Mutational analysis of a minibinder against a zinc-ribbon protein

The target was a zinc-ribbon domain-containing protein from Coriobacteriia, possibly a single domain of it.

Target sequence: MRPDIDQPTTFLWSASITVARQGHPSPVPMQAIHPYCGDRKVLKGYNDLRTTHPEIAREWNKERNGDLKPTDVIANSNKRVWWKCKEGHEWSGLIANRARRGKADPGCPYCSGRKVLAGFNDLATTHPGIAAMWHPRMNKRLNPTGVQAVSRKPAWWRGECGRVYQMAVRDRVRAKPGYCPYCSGRKRPERPIRLD

Starting binder sequence: SEEDREELIELLEDLIEALQDLDEEATEEAIRKLTEFFSERGETFSINLVPVEGEDSPFPEAESPDQLSKEEKAEIYIEAAWNYVDSLR

Predicted structure:
Amino acid sequence: MRPDIDQPTTFLWSASITVARQGHPSPVPMQAIHPYCGDRKVLKGYNDLRTTHPEIAREWNKERNGDLKPTDVIANSNKRVWWKCKEGHEWSGLIANRARRGKADPGCPYCSGRKVLAGFNDLATTHPGIAAMWHPRMNKRLNPTGVQAVSRKPAWWRGECGRVYQMAVRDRVRAKPGYCPYCSGRKRPERPIRLD
Amino acid sequence: SEEDREELIELLEDLIEALQDLDEEATEEAIRKLTEFFSERGETFSINLVPVEGEDSPFPEAESPDQLSKEEKAEIYIEAAWNYVDSLR
Repeated sequence: MRPDIDQPTTFLWSASITVARQGHPSPVPMQAIHPYCGDRKVLKGYNDLRTTHPEIAREWNKERNGDLKPTDVIANSNKRVWWKCKEGHEWSGLIANRARRGKADPGCPYCSGRKVLAGFNDLATTHPGIAAMWHPRMNKRLNPTGVQAVSRKPAWWRGECGRVYQMAVRDRVRAKPGYCPYCSGRKRPERPIRLD
Repeated sequence: SEEDREELIELLEDLIEALQDLDEEATEEAIRKLTEFFSERGETFSINLVPVEGEDSPFPEAESPDQLSKEEKAEIYIEAAWNYVDSLR
């Protein structure tokens, strides 16, 4: 089924994670087993995605999927299609990844926090007070619009005391606002701290 | 063990974050840590691009993944890593 769907190159590729015992031939990757199940017999009103998974079908991106409809596919299809959530976020993903048996639907990657969207779930938006402590020059390419509050990445901060220190983003978020490792006595400055 | 599962989830989340940043150095480090985690347990770890097989690919050619940009590869790897995290829960 190839109607007027916008299909970037990523629609041709997936990824497989392989874990095998050392010294044995690699087993068949678990994800490779699933690619062969899509597109078998759709019986509209019986096994189509709208009938079996109406919650997922409500997020079908009608504008970007062209003539392909949720009544044209089954839940275990390996087709990559466009989705749109209640917040209006758009993404592409395999149908089967949303309808996994015995697993919760991951849903919108931005609403679930699986992907950063600047202006929505980034640190500068969700924790502006913490983001104000971000060191303006020592973080290089890392900035508060590109991380989430739960991030384990180390970042450079500047406390109200003027001292500069490195802390994981999530630890800075969890720490009391006035915490500074030098003011608390946990670290001793080797020389006077210079601002700027 | 439960401790191993928690550690593996954290390692996978670190890989996901490195891929989201398109940070090649952090991605290589995260893969190395995952490789070490499994090696200590007598196992190997790899992550590979695989073609998506369609029902009717009138002109499916065995194309090289080199046609994918860094951004596109990262999106695909992130999806697989999240699927693995979900399988551990």

All structures and outcomes were computed predictions, and none was confirmed by experiment.

The first variant combined Glu43Ala, Pro51Phe and Ile76Asn and ranked worse than the starting design. In the binder's strand, Ala43 kept little of the glutamate's packing on target Val19 and Ala20, while Phe51 added target Phe11 to an existing contact with Trp13. Ile76, in the binder's third helix, had covered target Thr10, Trp13, Ser14 and Ala15, but polar Asn76 retained only Ser14. Lost nonpolar packing probably outweighed the gain.

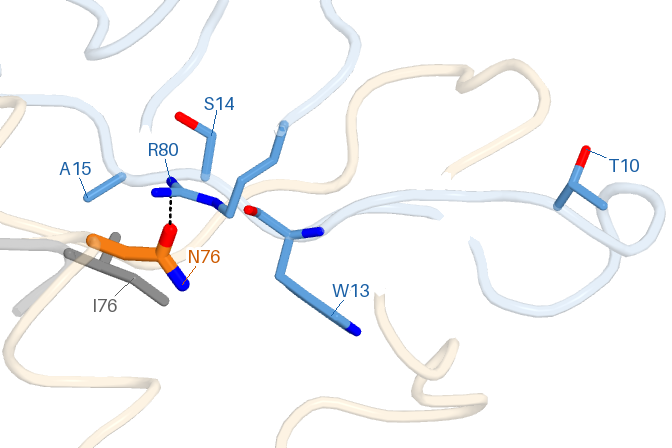
Ile76Asn near target Thr10, Trp13, Ser14 and Ala15, with the old side chain gray, the new one orange and target residues blue. Here and below, any dashes link polar atoms that lie close in one sampled model; the description keeps to bonds found in a majority of the models.

Ser39Lys, Glu43Met and Leu68Lys together also scored below the starting design. Met43 still lay against target Val19 and Ala20, but Lys39 lost the serine's hydrogen bond to target Gln22, and Lys68 gave up the leucine's hold on target Thr9, Thr10 and Trp13. The binder shifted, and its Pro65 also left Trp13, suggesting that a charge suited this greasy patch poorly.

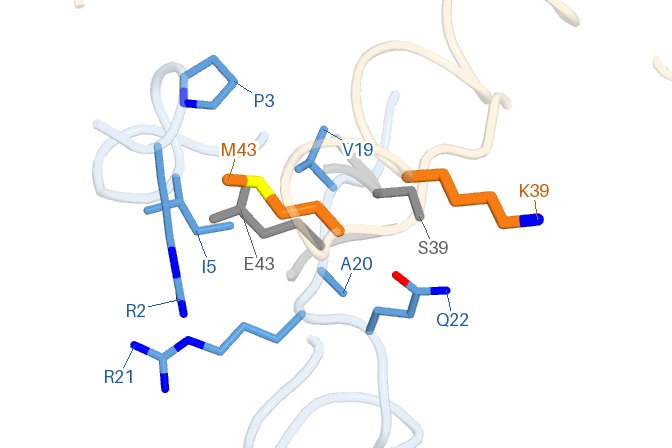
Glu43Met and Ser39Lys near target Val19, Ala20, Arg21 and Gln22.

A variant with Asp21Asn, Glu55Lys and Glu75Arg was predicted to be strongly deleterious, and no reliable binding mode emerged. Binder Asp21 and Glu75 had formed salt bridges with target Lys153 and Lys115, and Glu55 had lain near target Lys79. Making the binder more positive opposite these lysines was a plausible cause.

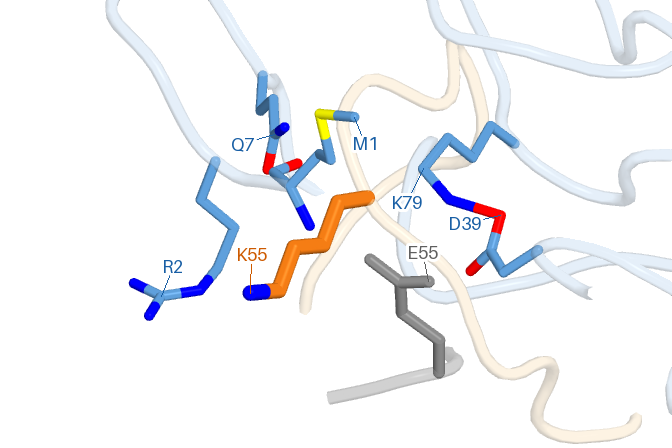
Glu55Lys overlaid on the earlier pose, near target Asp39 and Lys79.

Phe59Glu with Ile76Leu ranked higher than the starting design and became the running best. Loop position 59 had no lasting target contact with either side chain. Leu76 narrowed the isoleucine's contacts to target Trp13, while binder Leu49 gained packing on target Ala15. The contacts did not clearly explain the improvement, although leucine generally suits helices better than isoleucine does.

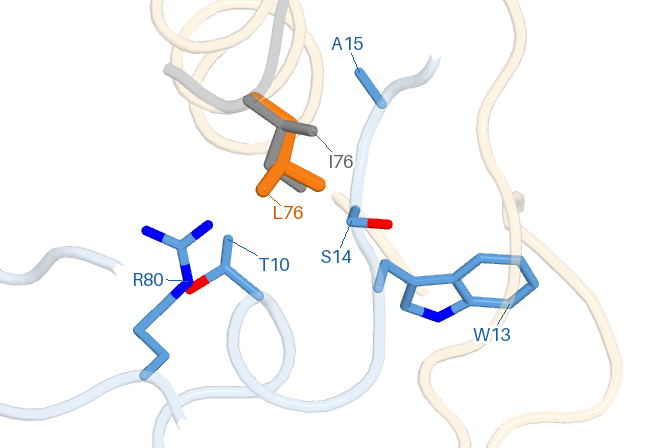
Ile76Leu near target Thr10, Trp13, Ser14 and Ala15.

Gln20Glu and Trp82Arg, added to this design, scored far below it, and the binder could not be placed with confidence. Both original residues had engaged target Arg114, Gln20 by a hydrogen bond to its backbone and Trp82 by packing. Glutamate normally cannot donate a hydrogen bond, and arginine would set one positive charge against another, so either could have been responsible.

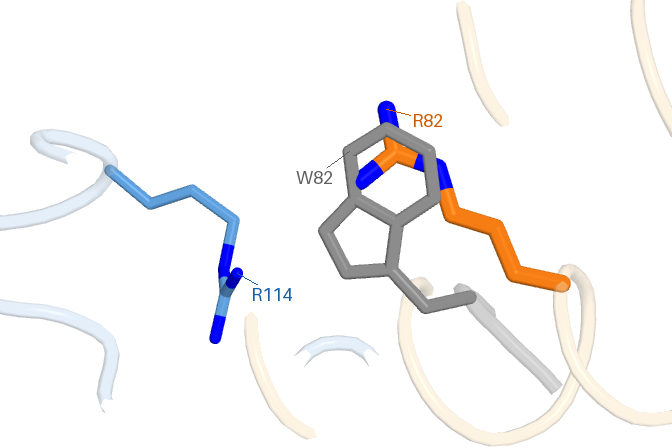
Trp82Arg near target Arg114.

The combination of Pro51Glu, Pro65Leu and Ala80Gln ranked far worse than the running best. Glu51 and Leu65 both still touched target Trp13, and Gln80 extended the alanine's contacts from target Ala15 and Ile17 to Ile33. A salt bridge from binder Glu55 to target Lys79 disappeared. The penalty may have come from pressing polar groups onto nonpolar surfaces or from removing prolines that stiffened the binder.

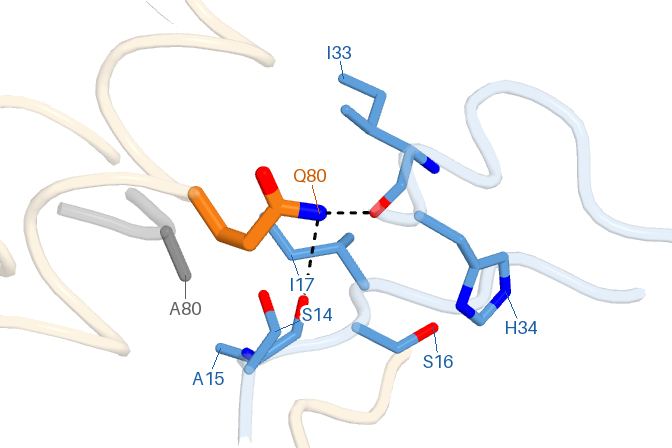
Ala80Gln near target Ala15, Ile17 and Ile33.

Val50Pro, Val52Pro and Trp82Glu were jointly predicted to be strongly deleterious, leaving the binding mode uncertain. The valines had made backbone hydrogen bonds with target Ser14 and Leu12, respectively. Proline lacks an amide hydrogen and probably disrupted this strand pairing, while Glu82 removed the aromatic ring that had rested on target Arg114.

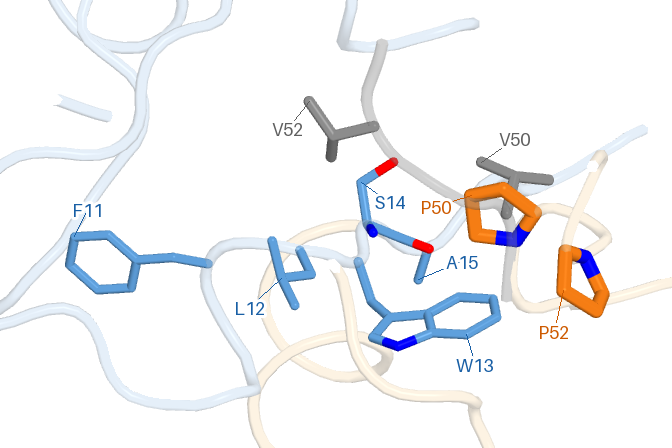
Val50Pro and Val52Pro overlaid on the earlier pose, near target Leu12, Trp13 and Ser14.

Glu43Lys with Glu72Ala was predicted to be neutral, and neither was carried forward. Lys43 kept the packing on target Val19 and Ala20, though not Arg21, so the side chain's aliphatic stem seemed to matter more than its charge. Ala72 only grazed target Thr10, where the glutamate had packed.

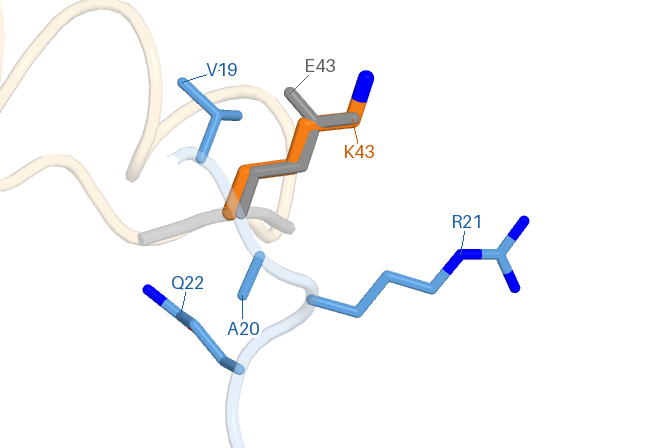
Glu43Lys near target Val19, Ala20 and Arg21.

When Glu43Lys was instead combined with Glu75Lys and Ser87Glu, the variant ranked far lower than the running best and gave no dependable complex. Since Lys43 had just been tolerated, the other mutations were likelier causes. Binder Glu75 and Ser87 had only brushed target Lys115 and Lys103, but a lysine at 75 could have repelled Lys115, as arginine may have done earlier.

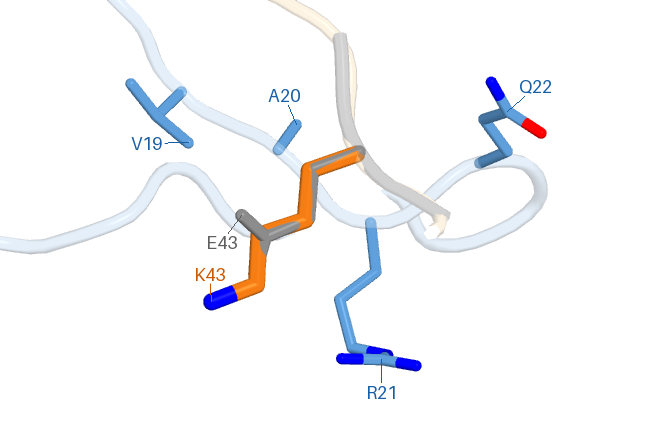
Glu43Lys overlaid on the earlier pose, near target Val19, Ala20 and Arg21.

A variant carrying Val50Gly, Leu76Ile and Asp86Ser scored far below the running best, without a trustworthy placement. Ile76 merely restored the starting residue beside target Trp13. More probably, flexible Gly50 loosened the strand pairing at target Ser14, or Ser86 cost the aspartate's salt bridge with target Arg114.

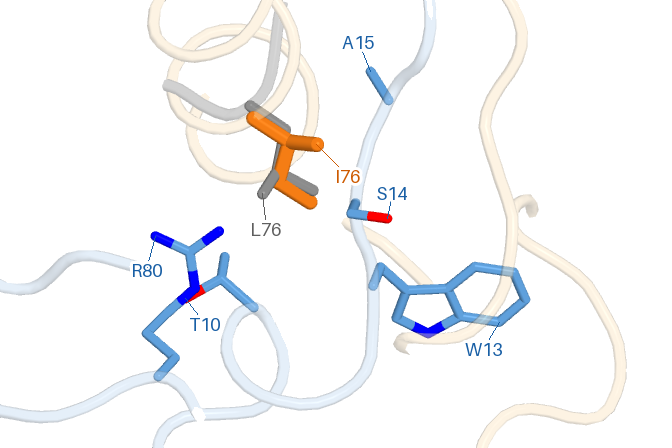
Leu76Ile near target Thr10, Trp13, Ser14 and Ala15.

Glu17Tyr plus Glu79Asn ranked far worse, and the binder's position was again unresolved. Glu17, in the first helix, had hydrogen-bonded to target Ser151 and packed on Lys153, while Glu79, in the third, had formed a salt bridge with target Arg80. Both mutations removed negative charge opposite basic residues, which may explain the result.

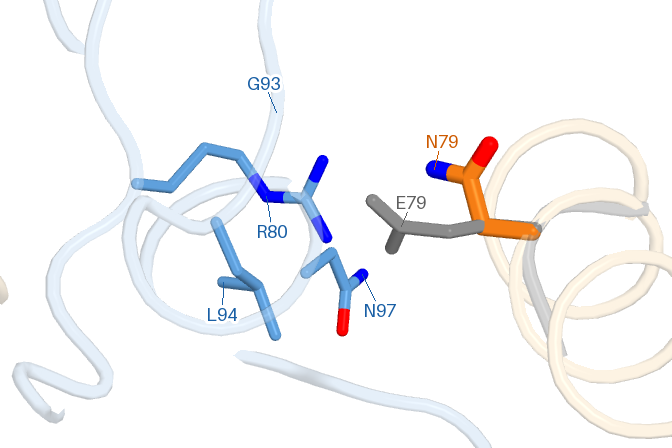
Glu79Asn overlaid on the earlier pose, near target Arg80 and Asn97.

Pro51Phe and Asp86Phe together were predicted to be strongly deleterious. Phe51 touched target Leu12 as well as Trp13, but binder Val52 lost its own packing on Leu12. Phe86 exchanged the salt bridge with target Arg114 for contact with target Pro106, and the link from binder Glu55 to target Lys79 also broke. The added aromatic packing apparently did not compensate.

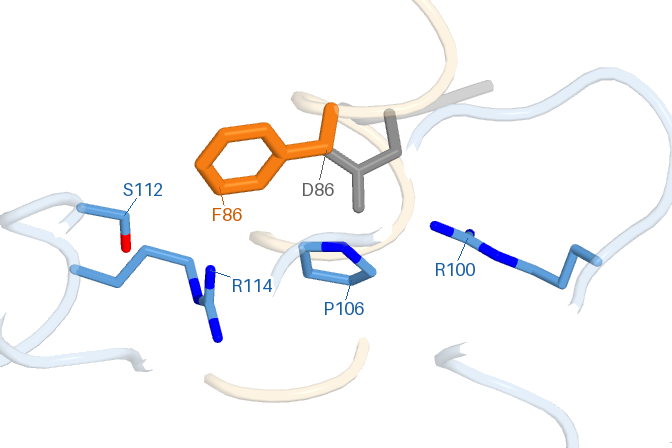
Asp86Phe near target Arg100, Pro106 and Arg114.

Glu43Phe with Leu49Ile ranked level with the running best and was not retained. Phe43 preserved the packing on target Val19, Ala20 and Arg21 and added a backbone hydrogen bond to Gln22. Ile49 contacted target Trp13 in place of Ala15, and binder Tyr77 also left Ala15. Gains and losses appeared to cancel.

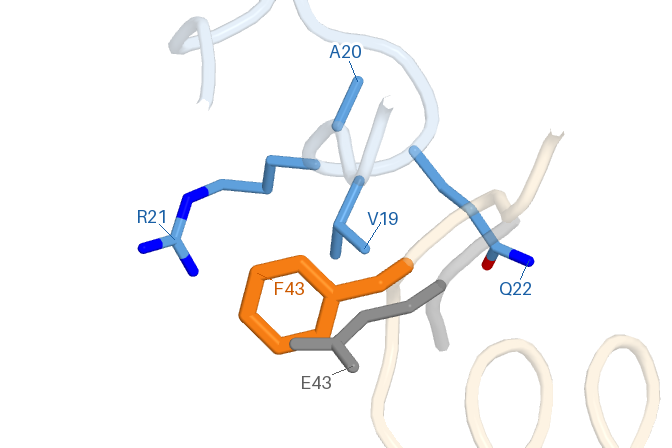
Glu43Phe near target Val19, Ala20, Arg21 and Gln22.

The pair Glu72Lys and Tyr84Val scored far below the running best. Lys72 made only glancing contact with target Thr10, and binder Leu68 lost its packing there. Val84 kept target Ile17 and Met30 but no longer reached Val19, and the binder's strand lost contacts with target Ala20. Because Ala72 had been tolerated, the missing aromatic ring was a likely factor, though the new positive charge could not be excluded.

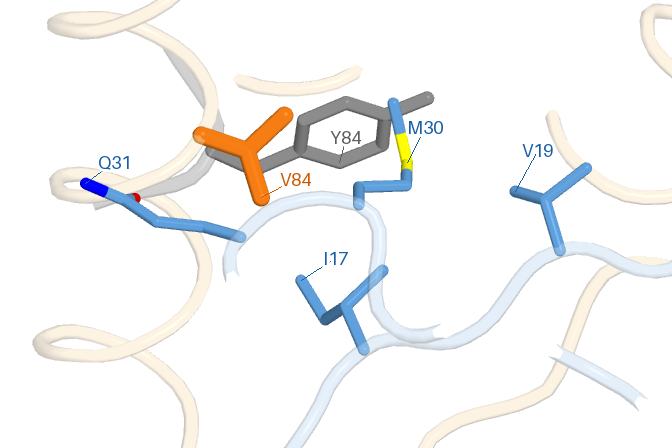
Tyr84Val near target Ile17, Val19 and Met30.

Ala62Asn and Ala80Ile had a neutral predicted effect and were left out. Asn62 lost the alanine's faint contact with target Trp13. Ile80 kept target Ala15 and Ile17 and added Ser16, Gln31 and Ala32, although binder Tyr77 left Ala15. Position 80 thus had room for a larger nonpolar residue, suggesting that bulk alone had not been the problem with glutamine.

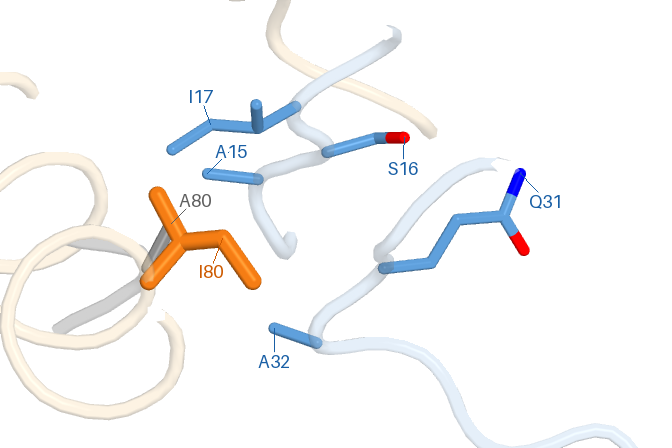
Ala80Ile near target Ala15, Ser16, Ile17, Gln31 and Ala32.

Thr35Ile and Asp56Pro were predicted to be beneficial and joined the running best. Neither position, in the second helix and a loop respectively, touched the target consistently before or after. Elsewhere, binder Leu76 gained packing on target Thr10 and binder Asn83 on target Asn97, while the first helix lost contacts with target Ser151 and Arg152. The effect was presumably indirect, perhaps through the shape of the loop.

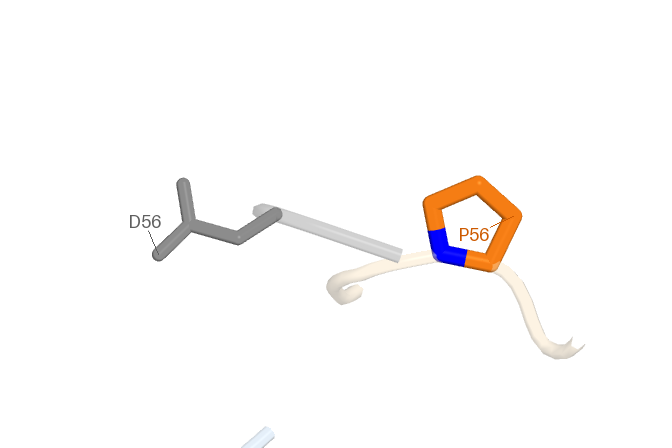
Asp56Pro with the old binder overlaid on the new pose, and no target residue close enough to be drawn.

Glu55Ala, Pro60Leu and Glu63Ser ranked better than the updated running best and were kept. Loop positions 55 and 60, previously free of lasting contacts, now engaged the target. Ala55 packed on target Asn65 and paired its backbone with target Arg80, as did binder Glu53. Leu60 packed on Arg80 and made a backbone hydrogen bond with target Trp13, possibly through the amide hydrogen that proline lacked. Ser63 remained peripheral. The loop appeared to have settled onto the target, though no single mutation could be credited.

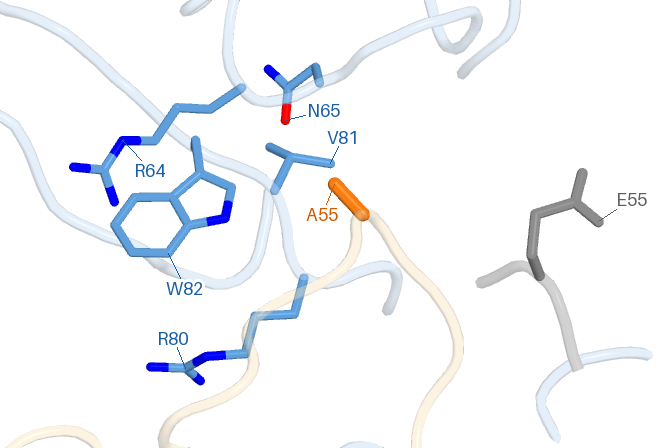
Glu55Ala with the old binder overlaid on the new pose, near target Asn65, Arg80 and Trp82.

This variant was the overall best and ranked far above the starting design, with a confidently predicted interface. It carried Thr35Ile, Glu55Ala, Asp56Pro, Phe59Glu, Pro60Leu, Glu63Ser and Ile76Leu.

Final binder sequence: SEEDREELIELLEDLIEALQDLDEEATEEAIRKLIEFFSERGETFSINLVPVEGAPSPELEASSPDQLSKEEKAELYIEAAWNYVDSLR

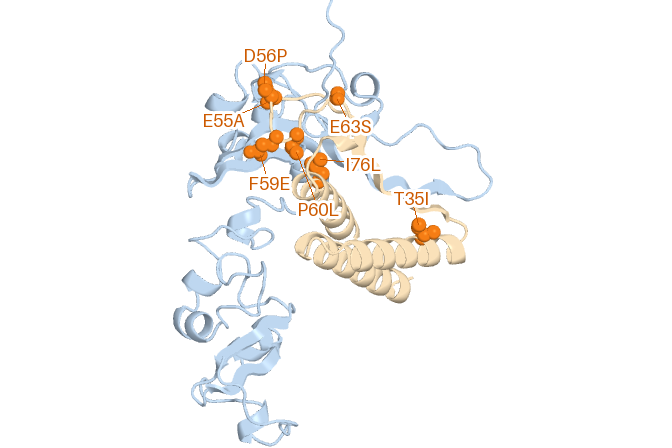
The final complex, with the target pale blue, the binder pale orange and side chains that differ from the start as orange spheres.

Overall, the predictions favored a binder whose residues 42 to 52 paired backbone to backbone with target Leu12 through Gln22, and whose following loop bonded to target Phe11, Trp13 and Arg80. They favored nonpolar side chains at binder 68 and 76 against target Trp13, alanine or isoleucine at 80 against target Ala15 and Ile17, and aromatic rings at 82 and 84 against target Arg114 and Val19, respectively. Acidic residues at binder 21, 75, 79 and 86 matched target Lys153, Lys115, Arg80 and Arg114, while binder position 43 accepted varied long side chains. Because mutations were always tested in groups, these preferences remained inferences. The predictions argued against proline or glycine at binder 50, proline at 52, polar groups on the nonpolar patches, and neutralizing or reversing the acids that faced the target's basic residues.